Researcher: What surface does this minibinder cover on the mycobacterial lipoprotein LppI?

The target sequence is: MRGIRWIAVAAFSLAACSPTSKTAQPPPGFPDVRDFTAVSPDDPKSTLPSFRTPQQISCVVDFGDRSSIVCSGDLRGLPQSVGGTGCPSVRKADASAGDAPYVFERSGPDCASSRAMPLSAGQKVVGKNGTCVVGDDQLVACIDADNRHGFVLQPSGSWAF

The starting binder is: QRRFNLDFDDEIELALEAMGFSDKEIERLKRGEADDELEERFERFLDEFEDPRREFERRRRRQ

Co-folded model of the target and the binder:
Amino acid sequence: MRGIRWIAVAAFSLAACSPTSKTAQPPPGFPDVRDFTAVSPDDPKSTLPSFRTPQQISCVVDFGDRSSIVCSGDLRGLPQSVGGTGCPSVRKADASAGDAPYVFERSGPDCASSRAMPLSAGQKVVGKNGTCVVGDDQLVACIDADNRHGFVLQPSGSWAF
Amino acid sequence: QRRFNLDFDDEIELALEAMGFSDKEIERLKRGEADDELEERFERFLDEFEDPRREFERRRRRQ
Repeated sequence: MRGIRWIAVAAFSLAACSPTSKTAQPPPGFPDVRDFTAVSPDDPKSTLPSFRTPQQISCVVDFGDRSSIVCSGDLRGLPQSVGGTGCPSVRKADASAGDAPYVFERSGPDCASSRAMPLSAGQKVVGKNGTCVVGDDQLVACIDADNRHGFVLQPSGSWAF
Repeated sequence: QRRFNLDFDDEIELALEAMGFSDKEIERLKRGEADDELEERFERFLDEFEDPRREFERRRRRQ
């Protein structure tokens, strides 16, 4: 029980709520998804939440057996280790292992034109398996519902976990 | 072409787009004109998108 009326001291706040871990915390630098406005799909019968951005990034939030997120398109700021040519994409490293990190890859000759609904800065799509947000400065960030794996797409440097 | 029964389901096309297939590749798949490399990518996509149990049974019988 905390009954403290005024601004708590940092040291005590670390100790006081330790047993509340029910879901992992997002990693440092991941946007706070509560700051974004959820958008409903255009078709209420759709079971595949999807979107595209003005920068031609398209995403599906409940991909596969509805257990992962996938995005492709003009993904900028990719790690130098992502070799090859063709359409950049980000997906789970091992689709059969639901607790896998996301990885970047390139494949095919180029990207498709997406027919998915547009999503603008300040908006998000919430699926059964995870959430994607679209922010300013070409930001797209997606995270699994348990917060353990996800990715951040941005020109200044994209990363996955 | 073996039973990649692409039925122009909008959800399958959205998934192919998000997975990084090009418009030209998607059209080849619809027409059954994929080369070996594209077919292998599409089989991997189907294994991930549709159903792990169905993928297991398909691999067991493929020769």

Modeller: It covers several target strands, bearing the hydrophobic Val60, Phe63 and Val70, and the neighbouring loops, which carry Thr47, Asp65 and Arg115. The binder's first helix makes much of the contact. Every structure and outcome here is a computational prediction, and none comes from an assay.

Researcher: The first round mutates binder Glu11 to Asp and Met19 to Ala. Does that undermine what the starting design does well?

Modeller: No, it is predicted to build on it, and this becomes the parent, the design that further mutations start from. Both sit in the first helix. The shorter Asp11 keeps the hydrogen bonds to target Thr47 and adds one to Ser46, while Ala19 gives up methionine's packing against target Phe63, Val70 and Arg91. A better polar fit may outweigh that loss, but neither mutation is tested alone.

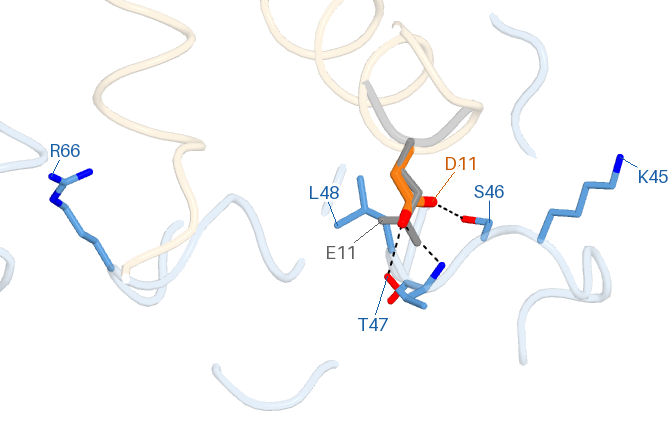
Glu11 to Asp, with the old side chain gray, the new one orange, and target residues including Ser46, Thr47 and Leu48 blue. Here and below, any dashes link polar atoms that lie close in one sampled model; a bond that most other predictions lack is treated as absent in the text.

Researcher: Gain, loss or no change from Glu25 to Ser with Phe45 to His?

Modeller: A large predicted loss, so the parent stays. In the second helix, Ser25 only grazes target Pro109, where glutamate rested. In the third, the more polar His45 loses phenylalanine's contact with target Phe63. Either loss of packing could matter.

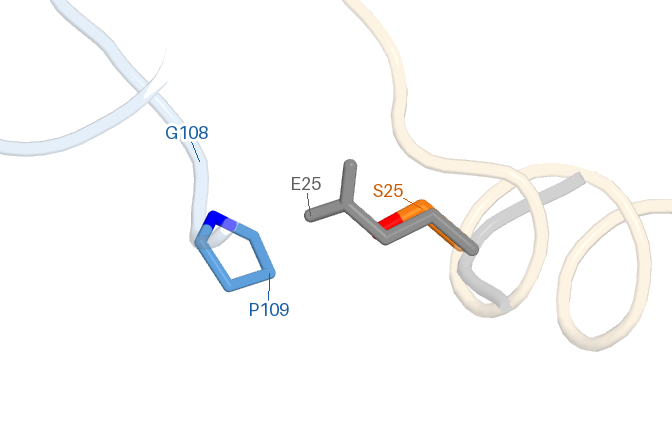
Glu25 to Ser beside target Gly108 and Pro109.

Researcher: Suppose someone changed Leu14 to Ile, Glu17 to Asp, Ala18 to Met and Pro52 to Trp. Would that be an upgrade?

Modeller: No, a steep predicted downgrade, with no reliable placement of the binder. In the parent, Ala18 lies against target Cys59 and Val60, and Glu17 forms a salt bridge with target Arg115. Methionine may crowd the strands and aspartate may fall short, though the other mutations could contribute.

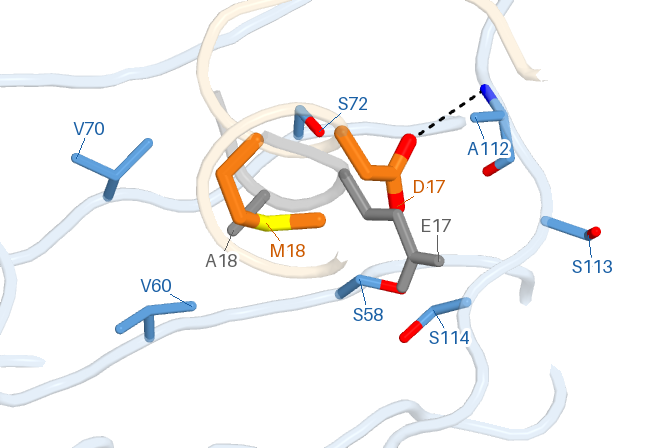
Ala18 to Met and Glu17 to Asp near target Val60, Val70, Ser72 and Ser114.

Researcher: Do Glu13 to Lys, Phe49 to Leu, Glu50 to Gln and Asp51 to Gln undermine the parent?

Modeller: Yes, predicted binding suffers badly, and the bound arrangement is uncertain. Lys13 puts a positive charge where glutamate paired with target Arg115, and Leu49 removes a ring that lay against target Leu48 and Phe63. Both are plausible costs.

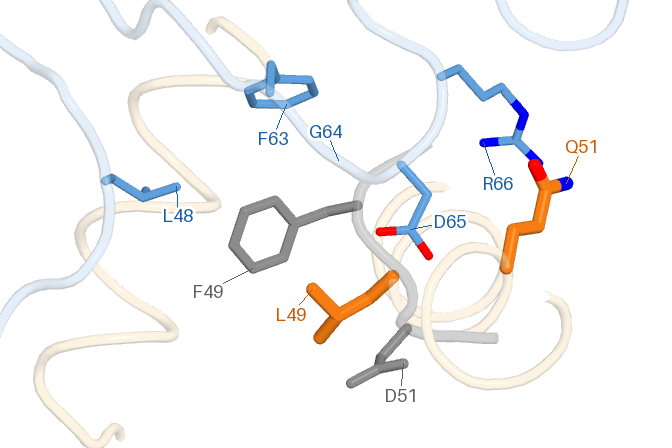
Phe49 to Leu and Asp51 to Gln, overlaid on the parent's pose near target Leu48, Phe63 and Asp65.

Researcher: Gain, loss or no change from Asp10 to Asn, Glu17 to Asp, Glu48 to Met and Glu50 to Asp?

Modeller: A large computed loss. Asp17 still reaches target Ser114 but no longer holds Arg115 or Ser72, and Met48 cannot keep the salt bridge to target Arg91. The binder loop at Phe21 and Ser22 also loses contacts. New links from Asn10 to target Asp43 and from Asp50 to target Arg66 apparently do not compensate.

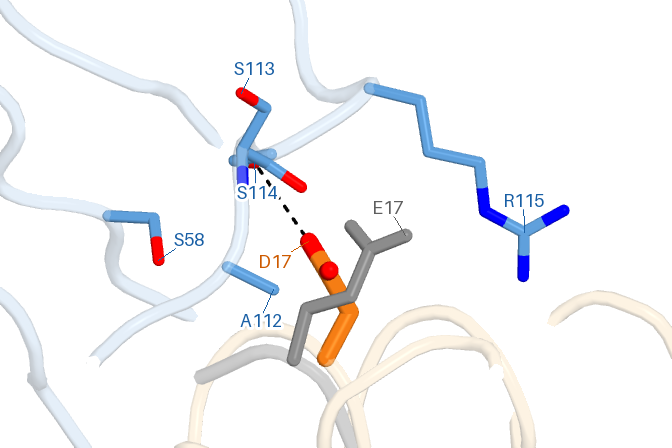
Glu17 to Asp beside target Ala112, Ser114 and Arg115.

Researcher: Would Leu14 to Tyr with Ile26 to Val be an upgrade?

Modeller: No, a predicted downgrade. Leu14, in the first helix, sits against target Arg115 and Ala116. Tyrosine gains a hydrogen bond to target Asp43 but leaves Ala116, so the ring may fit less well. Val26 loses only a faint contact with target Ala112.

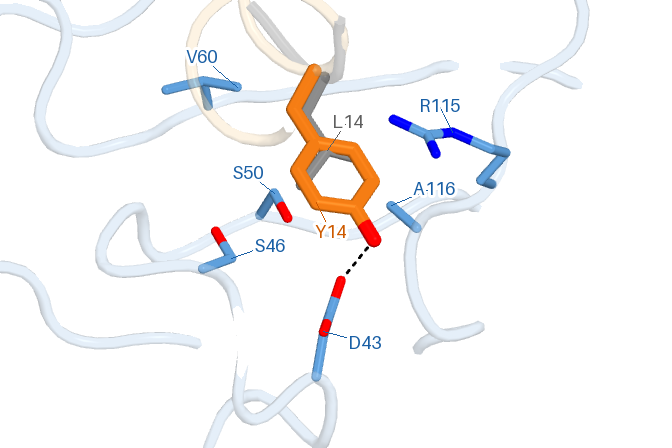
Leu14 to Tyr among target Asp43, Ser46, Arg115 and Ala116.

Researcher: Do Asp51 to Glu and Pro52 to Leu undermine what already works?

Modeller: No, they build on it in the prediction, giving a new parent. Both fourth-helix positions come away from target Asp65, which probably relieves the repulsion between it and binder Asp51. Elsewhere, binder Ala18 gains packing with target Val70 and binder Ala19 with target Phe63, while binder Glu48 switches its salt bridge from target Arg91 to Arg66.

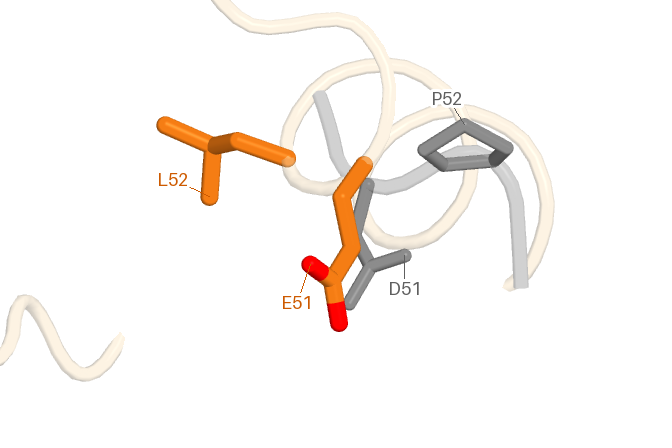
Asp51 to Glu and Pro52 to Leu, with the old binder overlaid on the new pose and no target residue near enough to draw.

Researcher: Gain, loss or no change from Glu13 to Ile with Asp23 to Asn?

Modeller: A heavy predicted loss, and the binder sits differently. Asp23, in the second helix, hydrogen-bonds to the backbone and side chain of target Ser113, whereas Asn23 lies against target Ser107. Ile13 trades the salt bridge with target Arg115 for packing against Ala112. Either acid might help hold the binder in place.

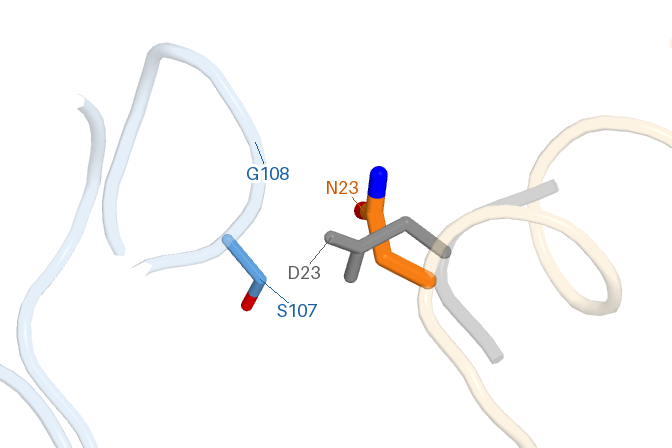
Asp23 to Asn near target Ser107 and Gly108, with the old binder overlaid on the new pose.

Researcher: Suppose the mutations were Phe21 to Ile, Ser22 to Ile, Arg41 to Asn and Glu48 to Arg. An upgrade?

Modeller: No, a severe modelled downgrade, without a dependable bound structure. The parent's Phe21 and Ser22 meet the target loop from Pro109 to Ala112, and its Arg41 hydrogen-bonds to target Ser107. Arg48 also reverses a charge that paired with target Arg66. Repulsion is plausible, but the causes cannot be separated.

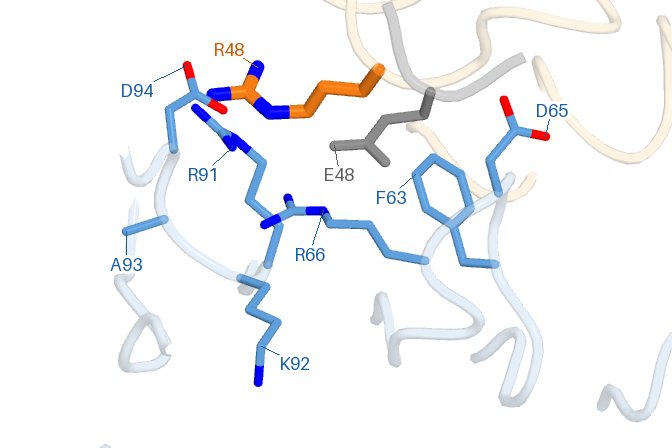
Glu48 to Arg, overlaid on the parent's pose near target Phe63, Arg66 and Arg91.

Researcher: Do Ala19 to Gly and Glu48 to Ser undermine the parent?

Modeller: Yes, predicted binding falls sharply. Both positions lose their packing against target Phe63, as does binder Phe45. Ser48 hydrogen-bonds to target Arg91 but forfeits the salt bridge to Arg66. Uncovering the target's aromatic ring may be the cost, and glycine may also loosen the helix.

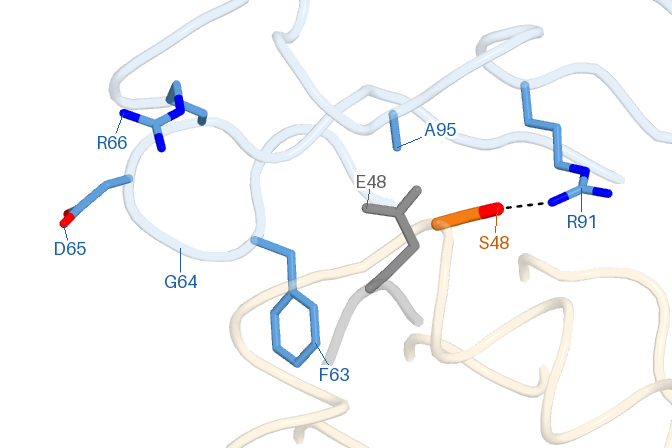
Glu48 to Ser near target Phe63, Arg66 and Arg91.

Researcher: Gain, loss or no change from Leu14 to Tyr with Leu52 to Gln?

Modeller: A predicted loss. Tyr14 again leaves target Ala116, and binder Glu13 stops packing against target Arg115. Binder position 52 has no lasting contact either way. Two setbacks with tyrosine suggest leucine suits position 14 better, although each includes another mutation.

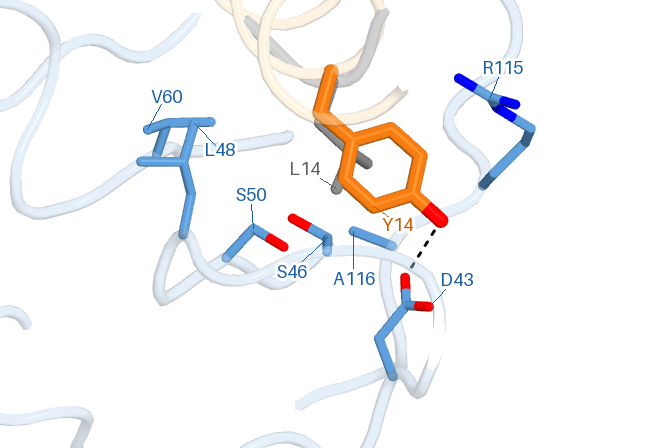
Leu14 to Tyr near target Leu48, Arg115 and Ala116.

Researcher: Would swapping Asp11 to Gly and Phe45 to Leu be an upgrade?

Modeller: No, a large computed downgrade. Gly11 has no side chain, and the hydrogen bonds to target Ser46 and Thr47 disappear. Leu45 still meets target Phe63, so suspicion falls more on the glycine, though the missing ring could matter too.

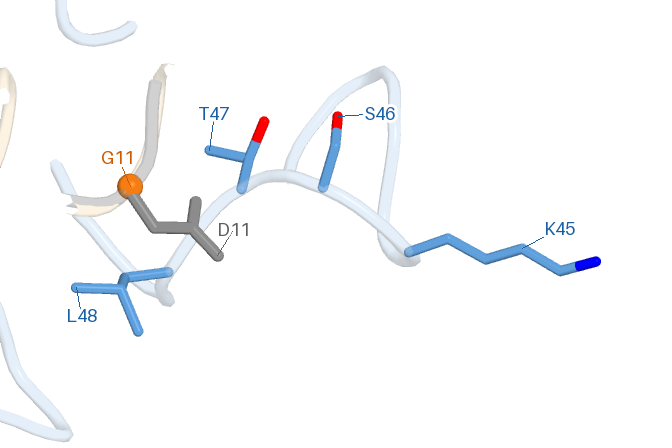
Asp11 to Gly beside target Ser46, Thr47 and Leu48.

Researcher: Do Phe4 to Pro, Glu13 to Ile, Glu37 to Asp and Phe56 to Tyr undermine the parent's strengths?

Modeller: No, they are predicted to build on them, and all four carry forward. Only Ile13 steadily touches the target, lying against its Arg115. The salt bridge from position 13 goes, but binder Asp10 now pairs with that arginine, and binder Glu17 regains packing with target Ser114. No single mutation can take the credit, but an acid at 13 appears dispensable here.

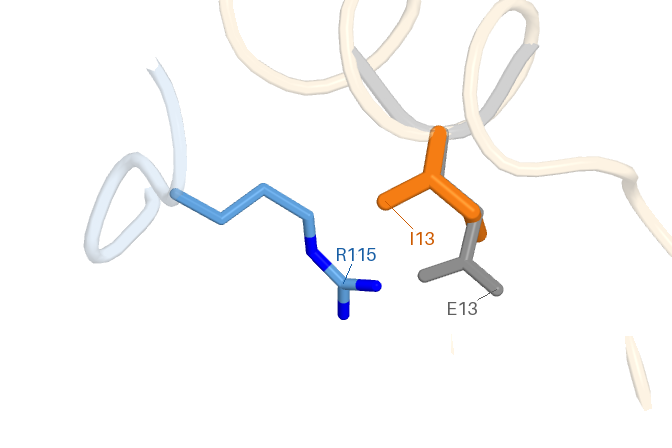
Glu13 to Ile beside target Arg115.

Researcher: Gain, loss or no change from Ala15 to Leu with Glu25 to Met?

Modeller: A large modelled loss. Leu15, in the first helix, reaches target Leu48 and Val60 as well as Phe63, yet binder Asp11 loses its hydrogen bonds to target Thr47. The added bulk may displace the helix. Met25 also keeps little of glutamate's contact with target Pro109.

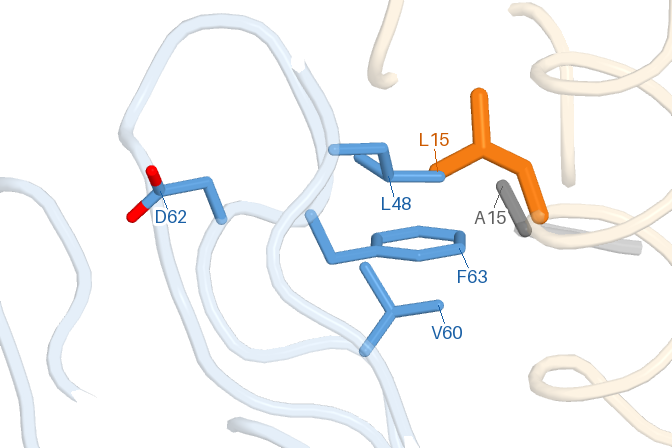
Ala15 to Leu among target Leu48, Val60 and Phe63.

Researcher: Suppose someone changed Glu48 to Asp and Phe49 to Tyr. Would that be an upgrade?

Modeller: No, more of a wash in the prediction, so the parent stays. Asp48 pairs with both target Arg66 and Arg91, and Tyr49 keeps the ring's packing while adding a hydrogen bond to the backbone of target Gly64. Binder Asp11 loses its bond to the backbone of target Thr47, perhaps offsetting those additions.

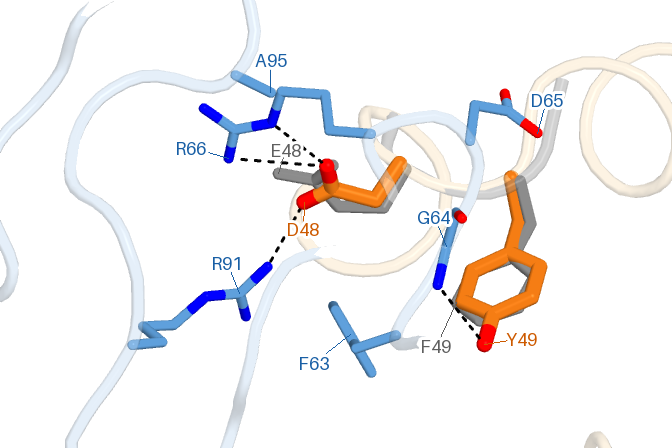
Glu48 to Asp and Phe49 to Tyr near target Phe63, Gly64, Arg66 and Arg91.

Researcher: Do Glu17 to Gln and Asp23 to Ile undermine the parent?

Modeller: Yes, predicted binding is far poorer, and the binder shifts. Both positions leave the target loop from Ala112 to Arg115, with Gln17 landing against target Val70 and Ile23 against target Ser107. The two acids probably anchor the binder to that loop.

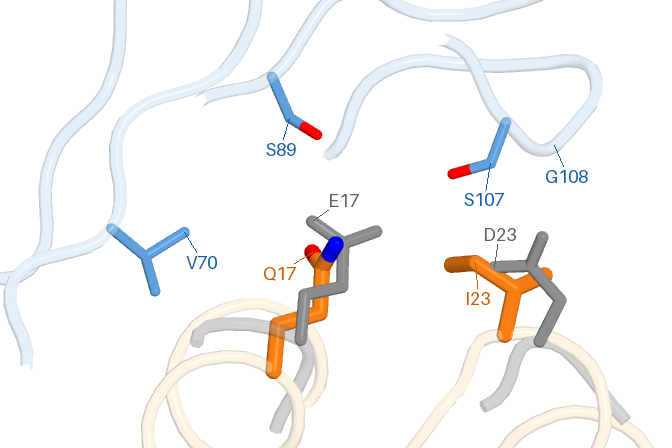
Glu17 to Gln and Asp23 to Ile near target Val70 and Ser107, with the old binder overlaid on the new pose.

Researcher: Which design is best overall?

Modeller: The one from round thirteen: QRRPNLDFDDDIILALEAAGFSDKEIERLKRGEADDDLEERFERFLDEFEELRREYERRRRRQ

It carries Phe4 to Pro, Glu11 to Asp, Glu13 to Ile, Met19 to Ala, Glu37 to Asp, Asp51 to Glu, Pro52 to Leu and Phe56 to Tyr. Its predicted binding is far better than the starting design's, and its interface is modelled with confidence.

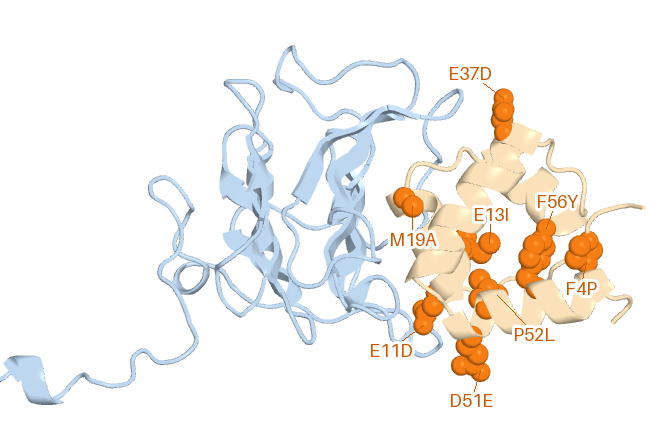
The final complex, with the target pale blue, the binder pale orange and the mutated side chains as orange spheres.

Researcher: So what does this target want from a binder?

Modeller: Since the mutations come in groups, each preference is an inference. The predictions favor acids that grip the target's loops: binder Asp11 at target Ser46 and Thr47, Glu17 at target Arg115, and Asp23 at target Ser113. Along the first helix, they favor leucine at 14 and small alanines at 15, 18 and 19 against the strands. Position 13 can be hydrophobic, at least with binder Asp10 pairing with target Arg115.

They also favor covering target Phe63 with binder Phe45 and an aromatic ring at 49, keeping an acid at 48 near target Arg66 and Arg91, and retaining binder Glu25 against target Pro109. They weigh against an acid pressed close to target Asp65 and, in the binder, against glycine at 11 or 19, extra bulk at 14, 15 or 18, a shortened or neutral residue at 17, and losing the negative charge at 23 or 48.